The target was a response regulator transcription factor from an Anaerolineae bacterium.

Target sequence: MTNSPVIRVMIVDDHPQVRRGLGVFLELWDDFLFVGEADNGEKAVALVEELQPHVILMDLVMPVMDGVTATRIIRHNYPNVQIVVLTSTIDIEVIQEALDAGAKTYMLKNVTIDTMAKTIRSAASD

Starting minibinder: MTKEELIDFLAQVLKKAEKGNASKSTKKKILELAKEVYELVKDDDYYEVKEIIARVKKLFAEQ

Folding the sequences together gives this model.
Amino acid sequence: MTNSPVIRVMIVDDHPQVRRGLGVFLELWDDFLFVGEADNGEKAVALVEELQPHVILMDLVMPVMDGVTATRIIRHNYPNVQIVVLTSTIDIEVIQEALDAGAKTYMLKNVTIDTMAKTIRSAASD
Amino acid sequence: MTKEELIDFLAQVLKKAEKGNASKSTKKKILELAKEVYELVKDDDYYEVKEIIARVKKLFAEQ
């Protein structure tokens, strides 16, 4: 299945500098559209219907509702929305929980911006 | 994201923006991000952020 030529990306992370940085990152490529953001999983779940993302960049550790819980709810209710986990460290058990909850893949926050772009494209083309 | 990782991310974003045709709005967002990162790390004497801010201001002024 081909996606639209522009990949709609939502950012979910509880750190404002990370959200702002990722938003700017998305603006530097022609094939991404930054459609919105949330600072916890509960807000992310509430916004998915409105924002219609193709890909969500989902932090795992957040207040109110964590990323694993948010991933499970979103994948259950919106099976066409793909989720890429963003994590600062490798916690294999938590990452596996997110994959079991329906996340497409994961990446570390310290990968290069070119690797981030490739990962987003790969998740969207499934 | 550690302070070092955030600084490195900012440097990568700036490098791509310097080589591309980033809009005035995007350049402004990069400057604001650089200022925010500076406030997070200034007590740790991260001179790289000062240089990044200078480069962003130059990018904003020259092009």

All structures and binding effects described here were computed, and none has been tested by experiment.

The first variant put lysine in place of the binder's Leu6, arginine in place of Gln12, asparagine in place of Lys16 and aspartate in place of Glu36. On the target, Leu6 had touched Gln17, Gln12 had hydrogen-bonded to the Ile113 backbone, Lys16 had lain against Leu28, Trp29 and Ile113, and Glu36 had formed a salt bridge with Arg20. Set against its parent, the starting design, the variant was predicted to bind far less well. No reliable complex emerged, and no single swap could be blamed.

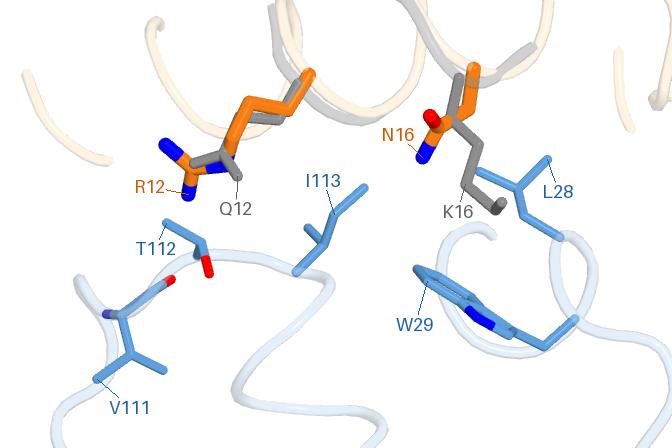
Arginine for Gln12 and asparagine for Lys16, laid onto the parent's pose near target Leu28, Trp29 and Ile113, with old side chains gray, new ones orange and target residues blue. These views use one predicted model apiece and draw its polar contacts as dashes; some don't hold up in repeat predictions, and the text doesn't count them.

On the binder's second helix came isoleucine in place of Lys29, glutamine in place of Ile30 and valine in place of Leu40. The old residues had respectively paired with target Glu27, packed against Val24 and touched Gln17. With these swaps, predicted affinity fell steeply. The binder found no convincing placement, perhaps because a salt bridge and nonpolar packing were given up together.

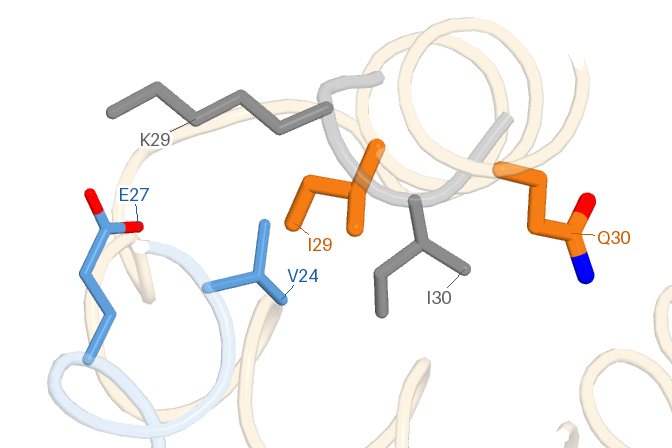
Isoleucine for Lys29 and glutamine for Ile30, laid onto the parent's pose near target Val24 and Glu27.

Glycine in place of Lys16 removed the first-helix side chain that lay against target Leu28, Trp29 and Ile113. The swap was expected to weaken binding. Glycine only grazed Leu28 and Ile113, and although binder Val13 gained a contact, Met1 lost a hydrogen bond and Phe9 some packing. Lysine's long hydrocarbon stem probably covered this nonpolar patch, and glycine may also have loosened the helix.

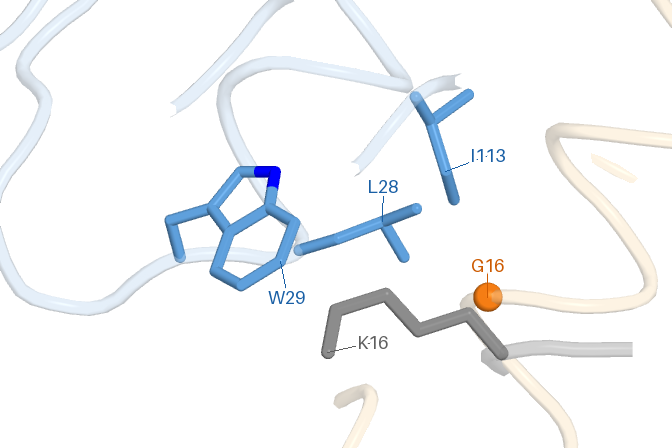
Glycine for Lys16, with target Leu28, Trp29 and Ile113.

Alanine in place of Ile30 shortened a side chain resting on target Val24. In predicted binding, variant and parent were about level. Alanine scarcely reached Val24, but binder Val13 now packed there, suggesting that isoleucine's contact was dispensable.

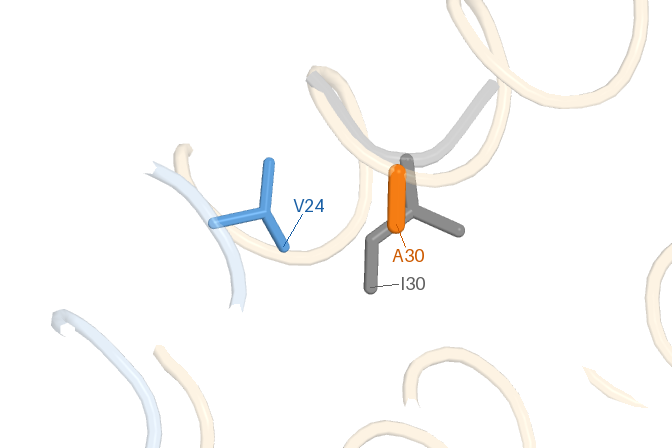
Alanine for Ile30, with target Val24.

Methionine in place of Phe9 came with glutamate in place of Gln12 and asparagine in place of Leu40. Phe9 had nestled among target Gly21, Leu22, Phe25, Ile113 and Met116, while Gln12 bonded to the Ile113 backbone and Leu40 touched Gln17. With all three introduced, computed affinity dropped sharply. There was no dependable pose. Losing a rigid ring from a hydrophobic pocket was a plausible cause, as was glutamate's inability to donate a hydrogen bond.

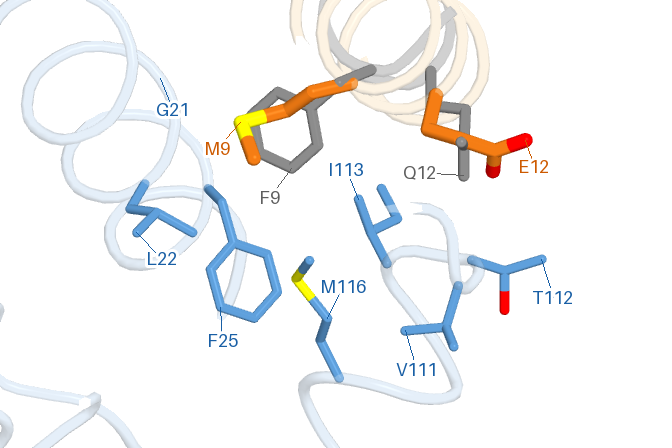
Methionine for Phe9 and glutamate for Gln12, with target residues including Leu22, Phe25, Ile113 and Met116.

Another variant had glutamine in place of Met1, proline in place of Gln12, methionine in place of Ile30 and glutamine in place of Glu36. Met1 had packed against target Val18 and Lys109, with a backbone hydrogen bond to Ser88, and the others had met Ile113, Val24 and Arg20 respectively. The combination was expected to weaken binding greatly. It could not be placed with confidence. Proline tends to break helices and neutral glutamine cannot keep a salt bridge, so either could have contributed.

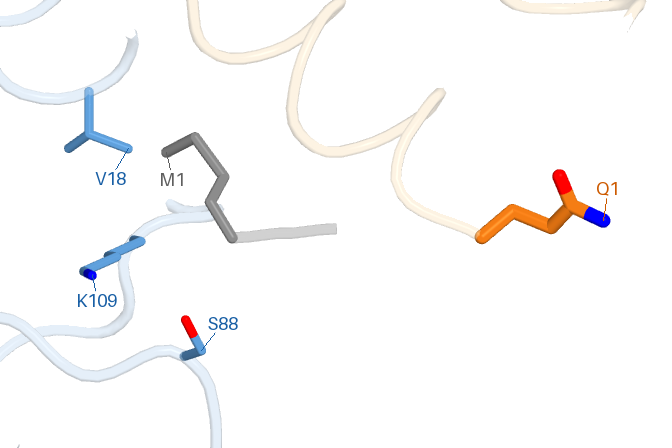
Glutamine for Met1, laid onto the parent's pose near target Val18, Ser88 and Lys109.

Leucine in place of the binder's Ala17 enlarged a residue that just brushed target Leu28. This variant's modelled binding was inferior to the parent's. The leucine made no lasting target contact, so its bulk apparently bought nothing, though the contacts did not clearly explain the decline.

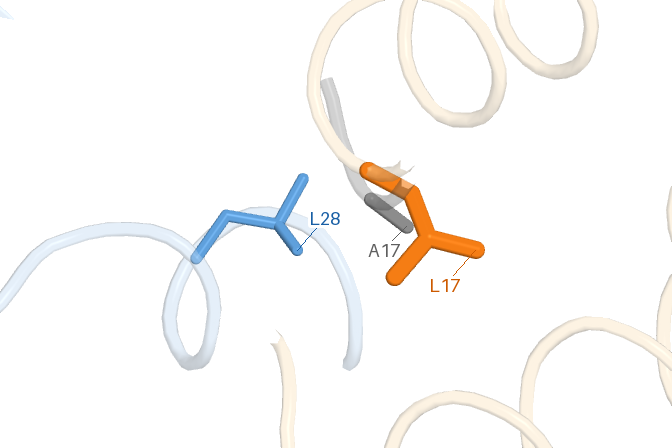
Leucine for Ala17, with target Leu28.

Leucine in place of Val13 lengthened a first-helix residue that also touched target Leu28. With this swap, predicted affinity rose, and the variant became the parent. Leu13 reached target Gly21, Val24 and Phe25 as well as Leu28. Binder Thr26 also gained Leu28, while Leu33 lost Gly21. The extra reach probably filled nonpolar space that valine had left open.

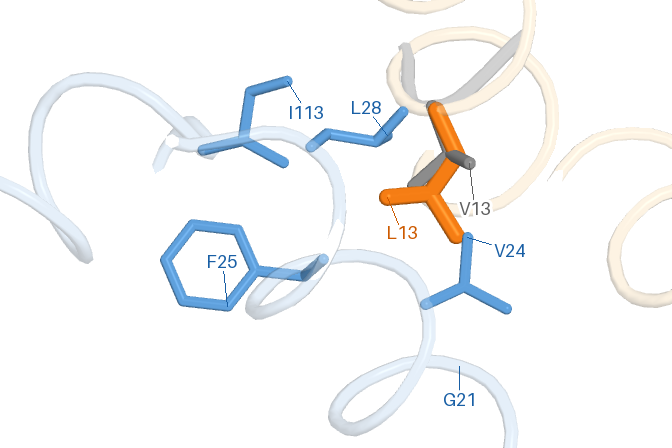
Leucine for Val13, with target Gly21, Val24, Phe25, Leu28 and Ile113.

Methionine in place of that new Leu13 was paired with leucine in place of Lys16, the residue against target Leu28, Trp29 and Ile113. The pair was expected to impair binding severely. No credible complex formed. Both replacements were hydrophobic, which suggested that shape and reach mattered as well as greasiness.

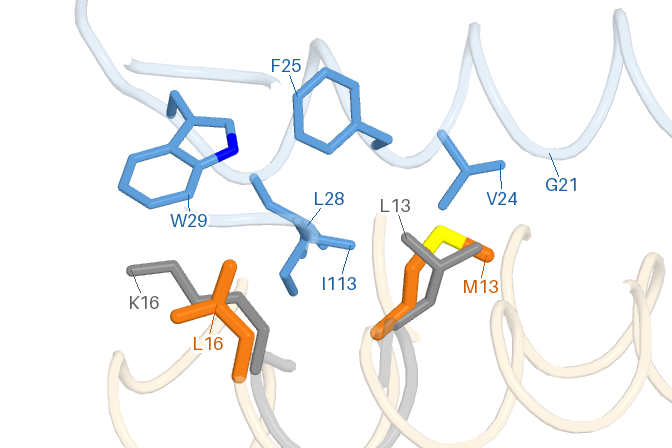
Methionine for Leu13 and leucine for Lys16, with target residues including Phe25, Leu28 and Trp29.

Arginine in place of Lys16 came with leucine in place of Ile30, changing the same patch and the contact with target Val24. Compared with the parent, this variant had superior predicted binding, and both swaps were kept. Arg16 retained lysine's packing and added a hydrogen bond to the target's Leu28 backbone, while Leu30 still met Val24. The new bond was the likelier source of the gain, although neither swap was tried alone.

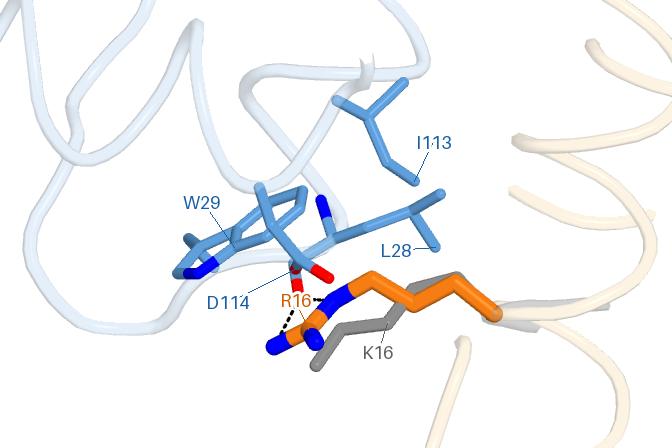
Arginine for Lys16, with target Leu28, Trp29, Ile113 and Asp114.

Tyrosine in place of Lys3 altered a first-helix position with no regular target contact. Computed affinity held about steady. The ring found no partner either, presumably lying outside the interface.

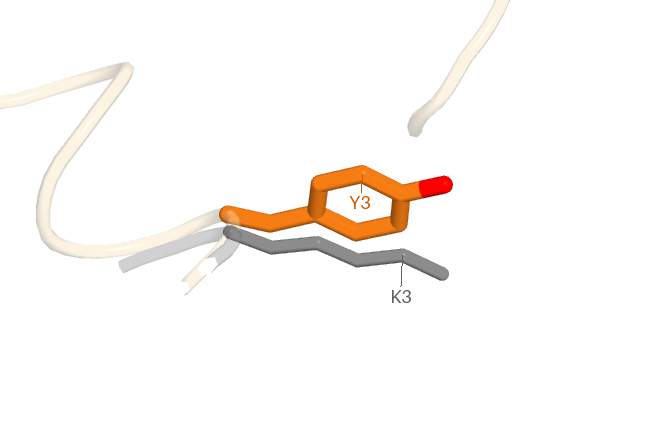
Tyrosine for Lys3, with no target residue close enough to draw.

Glutamine in place of the binder's Lys28, which was clear of the target, accompanied phenylalanine in place of Leu33, which lay on target Gln17 and Arg20. These swaps were expected to leave binding much as it was. Gln28 stayed clear, and Phe33 kept Arg20 but traded Gln17 for Gly21, seemingly an even exchange.

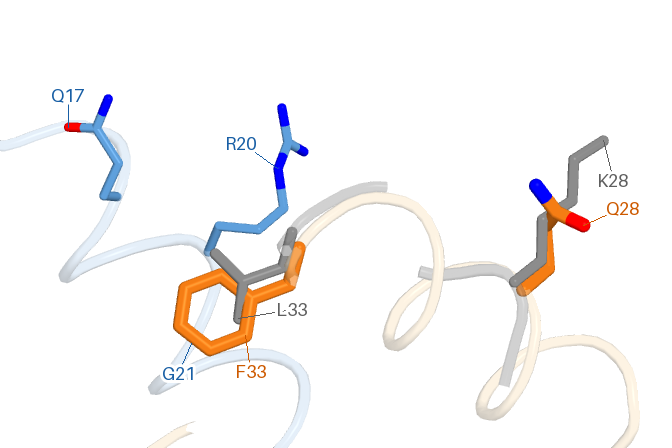
Phenylalanine for Leu33 and glutamine for Lys28, with target Gln17, Arg20 and Gly21.

Aspartate in place of Glu32 shortened a second-helix residue that did not engage the target. Predicted binding was hard to distinguish from the parent's. Aspartate kept the charge and likewise made no contact, so there was probably little to change.

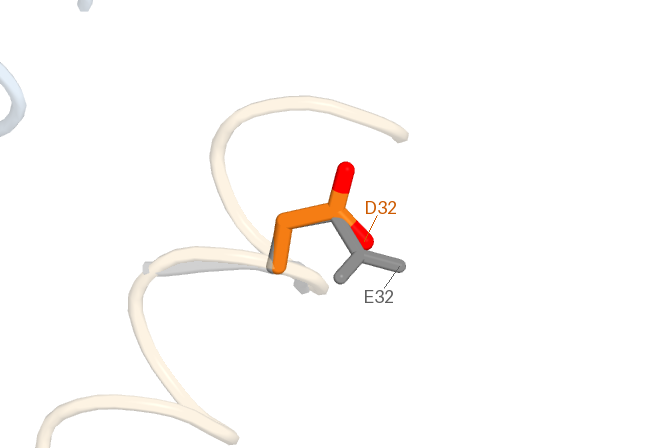
Aspartate for Glu32, with no target residue close enough to draw.

Aspartate in place of Glu32 then returned alongside aspartate in place of Glu5, isoleucine in place of Gly20 and leucine in place of third-helix Phe60. Of these binder residues, only Glu5 had engaged the target, hydrogen-bonding to Asn110. With the four swaps, modelled affinity rose, and all were carried forward. Asp5 still touched Asn110 but without the bond, and positions 32 and 60 remained out of contact. Ile20 now packed against target Leu28, which binder Thr26 no longer did. Replacing a flexible glycine with a hydrophobic side chain may have improved packing and steadied the first helix, but that swap was not isolated.

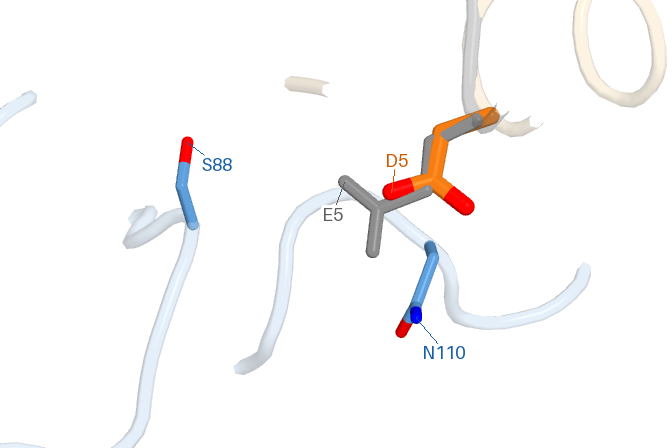
Aspartate for Glu5, with target Ser88 and Asn110.

Tyrosine in place of Gln12 changed a residue that packed against target Thr112 and Ile113 and bonded to the latter's backbone. This was expected to weaken binding substantially. Tyrosine touched only Ile113 and made no hydrogen bond. The target's loop there probably needed glutamine's slim, correctly placed amide, a reading consistent with the poor results of the combinations carrying arginine, glutamate or proline at this position.

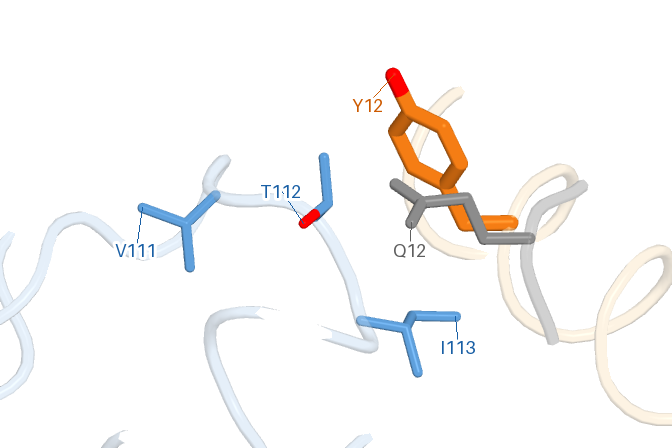
Tyrosine for Gln12, with target Val111, Thr112 and Ile113.

Isoleucine went in place of both Leu13, which covered target Gly21, Val24, Phe25 and Leu28, and Lys29, the partner of target Glu27. Against the parent, predicted binding was poorer. Ile13 missed Gly21, and Ile29 gave up the salt bridge to pack on target Arg20 and Val24. Either loss could have been responsible. Isoleucine, like valine, branches close to the backbone and may have suited position 13 less well than leucine.

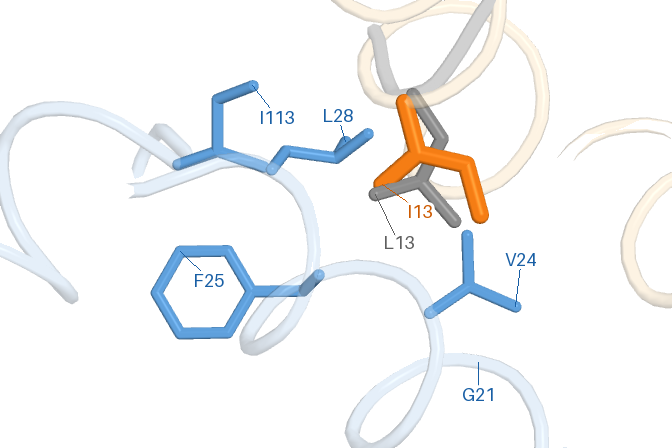
Isoleucine for Leu13, with target Gly21, Val24, Phe25, Leu28 and Ile113.

Glutamate in place of Asp5, beside target Asn110, was combined with glutamine in place of the binder's noncontacting Lys28 and phenylalanine in place of Leu33, which lay on target Gln17 and Arg20. Computed affinity stayed about the same. Glu5 restored the Asn110 hydrogen bond, Phe33 added target Gly21, Leu30 regained a lapsed contact with Val24, and Gln28 touched nothing. These additions apparently counted for little, perhaps because they were partly exposed to water.

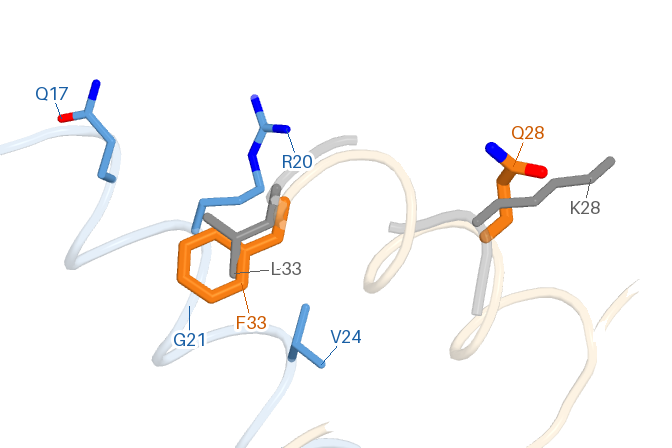
Phenylalanine for Leu33 and glutamine for Lys28, with target Gln17, Arg20, Gly21 and Val24.

Along the first helix, phenylalanine went in place of both Leu6 and Gln12, asparagine in place of Phe9 and alanine in place of Arg16. Leu6 had touched target Gln17, Phe9 had filled the pocket by Phe25, and Gln12 and Arg16 had bonded to the Ile113 and Leu28 backbones. The set was expected to reduce binding drastically. The model offered no trustworthy pose, plausibly because the pocket received a small polar residue while both side chains that made those bonds were removed.

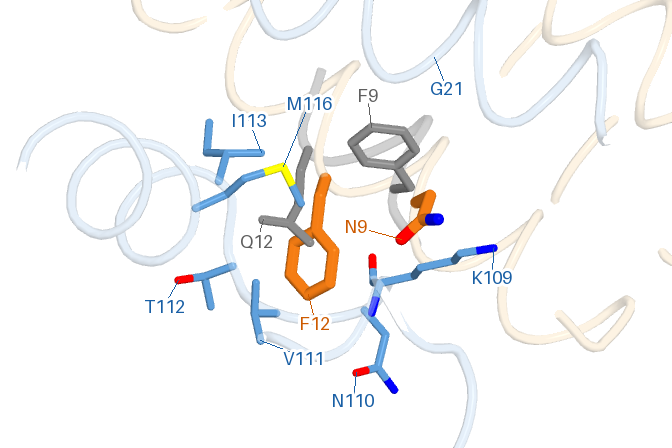
Asparagine for Phe9 and phenylalanine for Gln12, with target residues including Gly21, Thr112, Ile113 and Met116.

Threonine in place of Val41, glycine in place of Asp45 and glutamate in place of Tyr47 changed the binder's second helix, the following loop and the third helix, all without steady target contact. Set against the parent, the variant was predicted to bind better, and it was kept. None of the new residues engaged the target, so contacts did not explain the gain. An effect on the binder's own fold was possible.

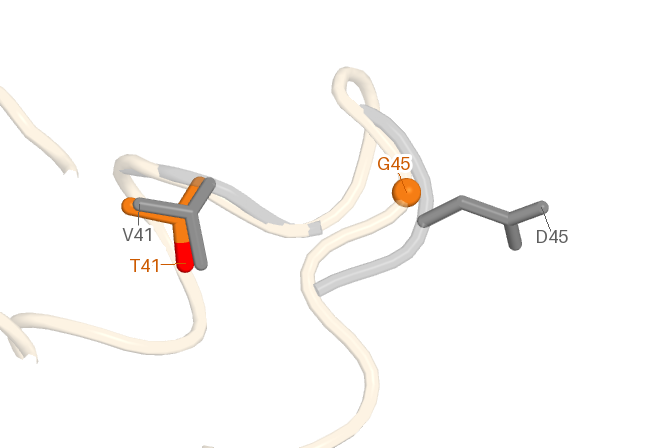
Threonine for Val41 and glycine for Asp45, with no target residue close enough to draw.

That variant was the best overall, with a confidently modelled interface and far better predicted binding than the start. It carried Asp5, Leu13, Arg16, Ile20, Leu30, Asp32, Thr41, Gly45, Glu47 and Leu60.

Final sequence: MTKEDLIDFLAQLLKRAEKINASKSTKKKLLDLAKEVYELTKDDGYEEVKEIIARVKKLLAEQ

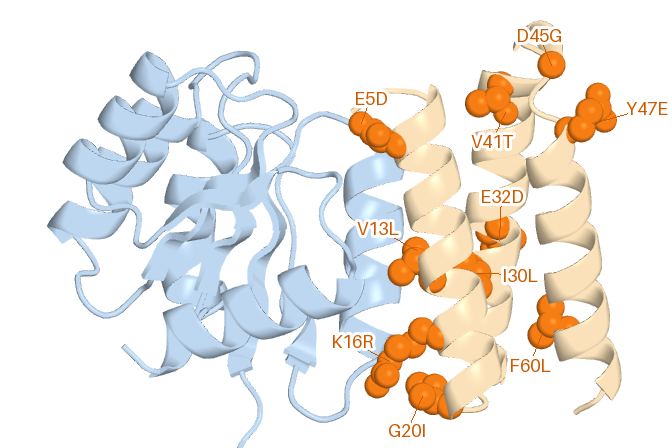
The final complex, with the target pale blue, the binder pale orange and side chains that differ from the start as orange spheres.

The predictions favored a first helix laid along the target's hydrophobic surface, with binder Phe9 in the pocket by Leu22, Phe25, Ile113 and Met116, leucine at 13 spanning Gly21 to Leu28, and isoleucine at 20 against Leu28. Beside these, they favored polar side chains that both packed and bonded to target backbone: glutamine at 12 for Ile113 and arginine at 16 for Leu28. The second helix supplied complementary charges, with Lys29 meeting target Glu27 and Glu36 meeting Arg20. Support for positions 9, 20, 29 and 36, and for arginine over lysine at 16, came only from contacts and combined swaps.

Binder positions 3, 5, 28, 30, 32 and 33 appeared tolerant of the swaps tried. The predictions argued against tyrosine at 12, glycine at 16 and leucine at 17, and against changing several established contacts at once.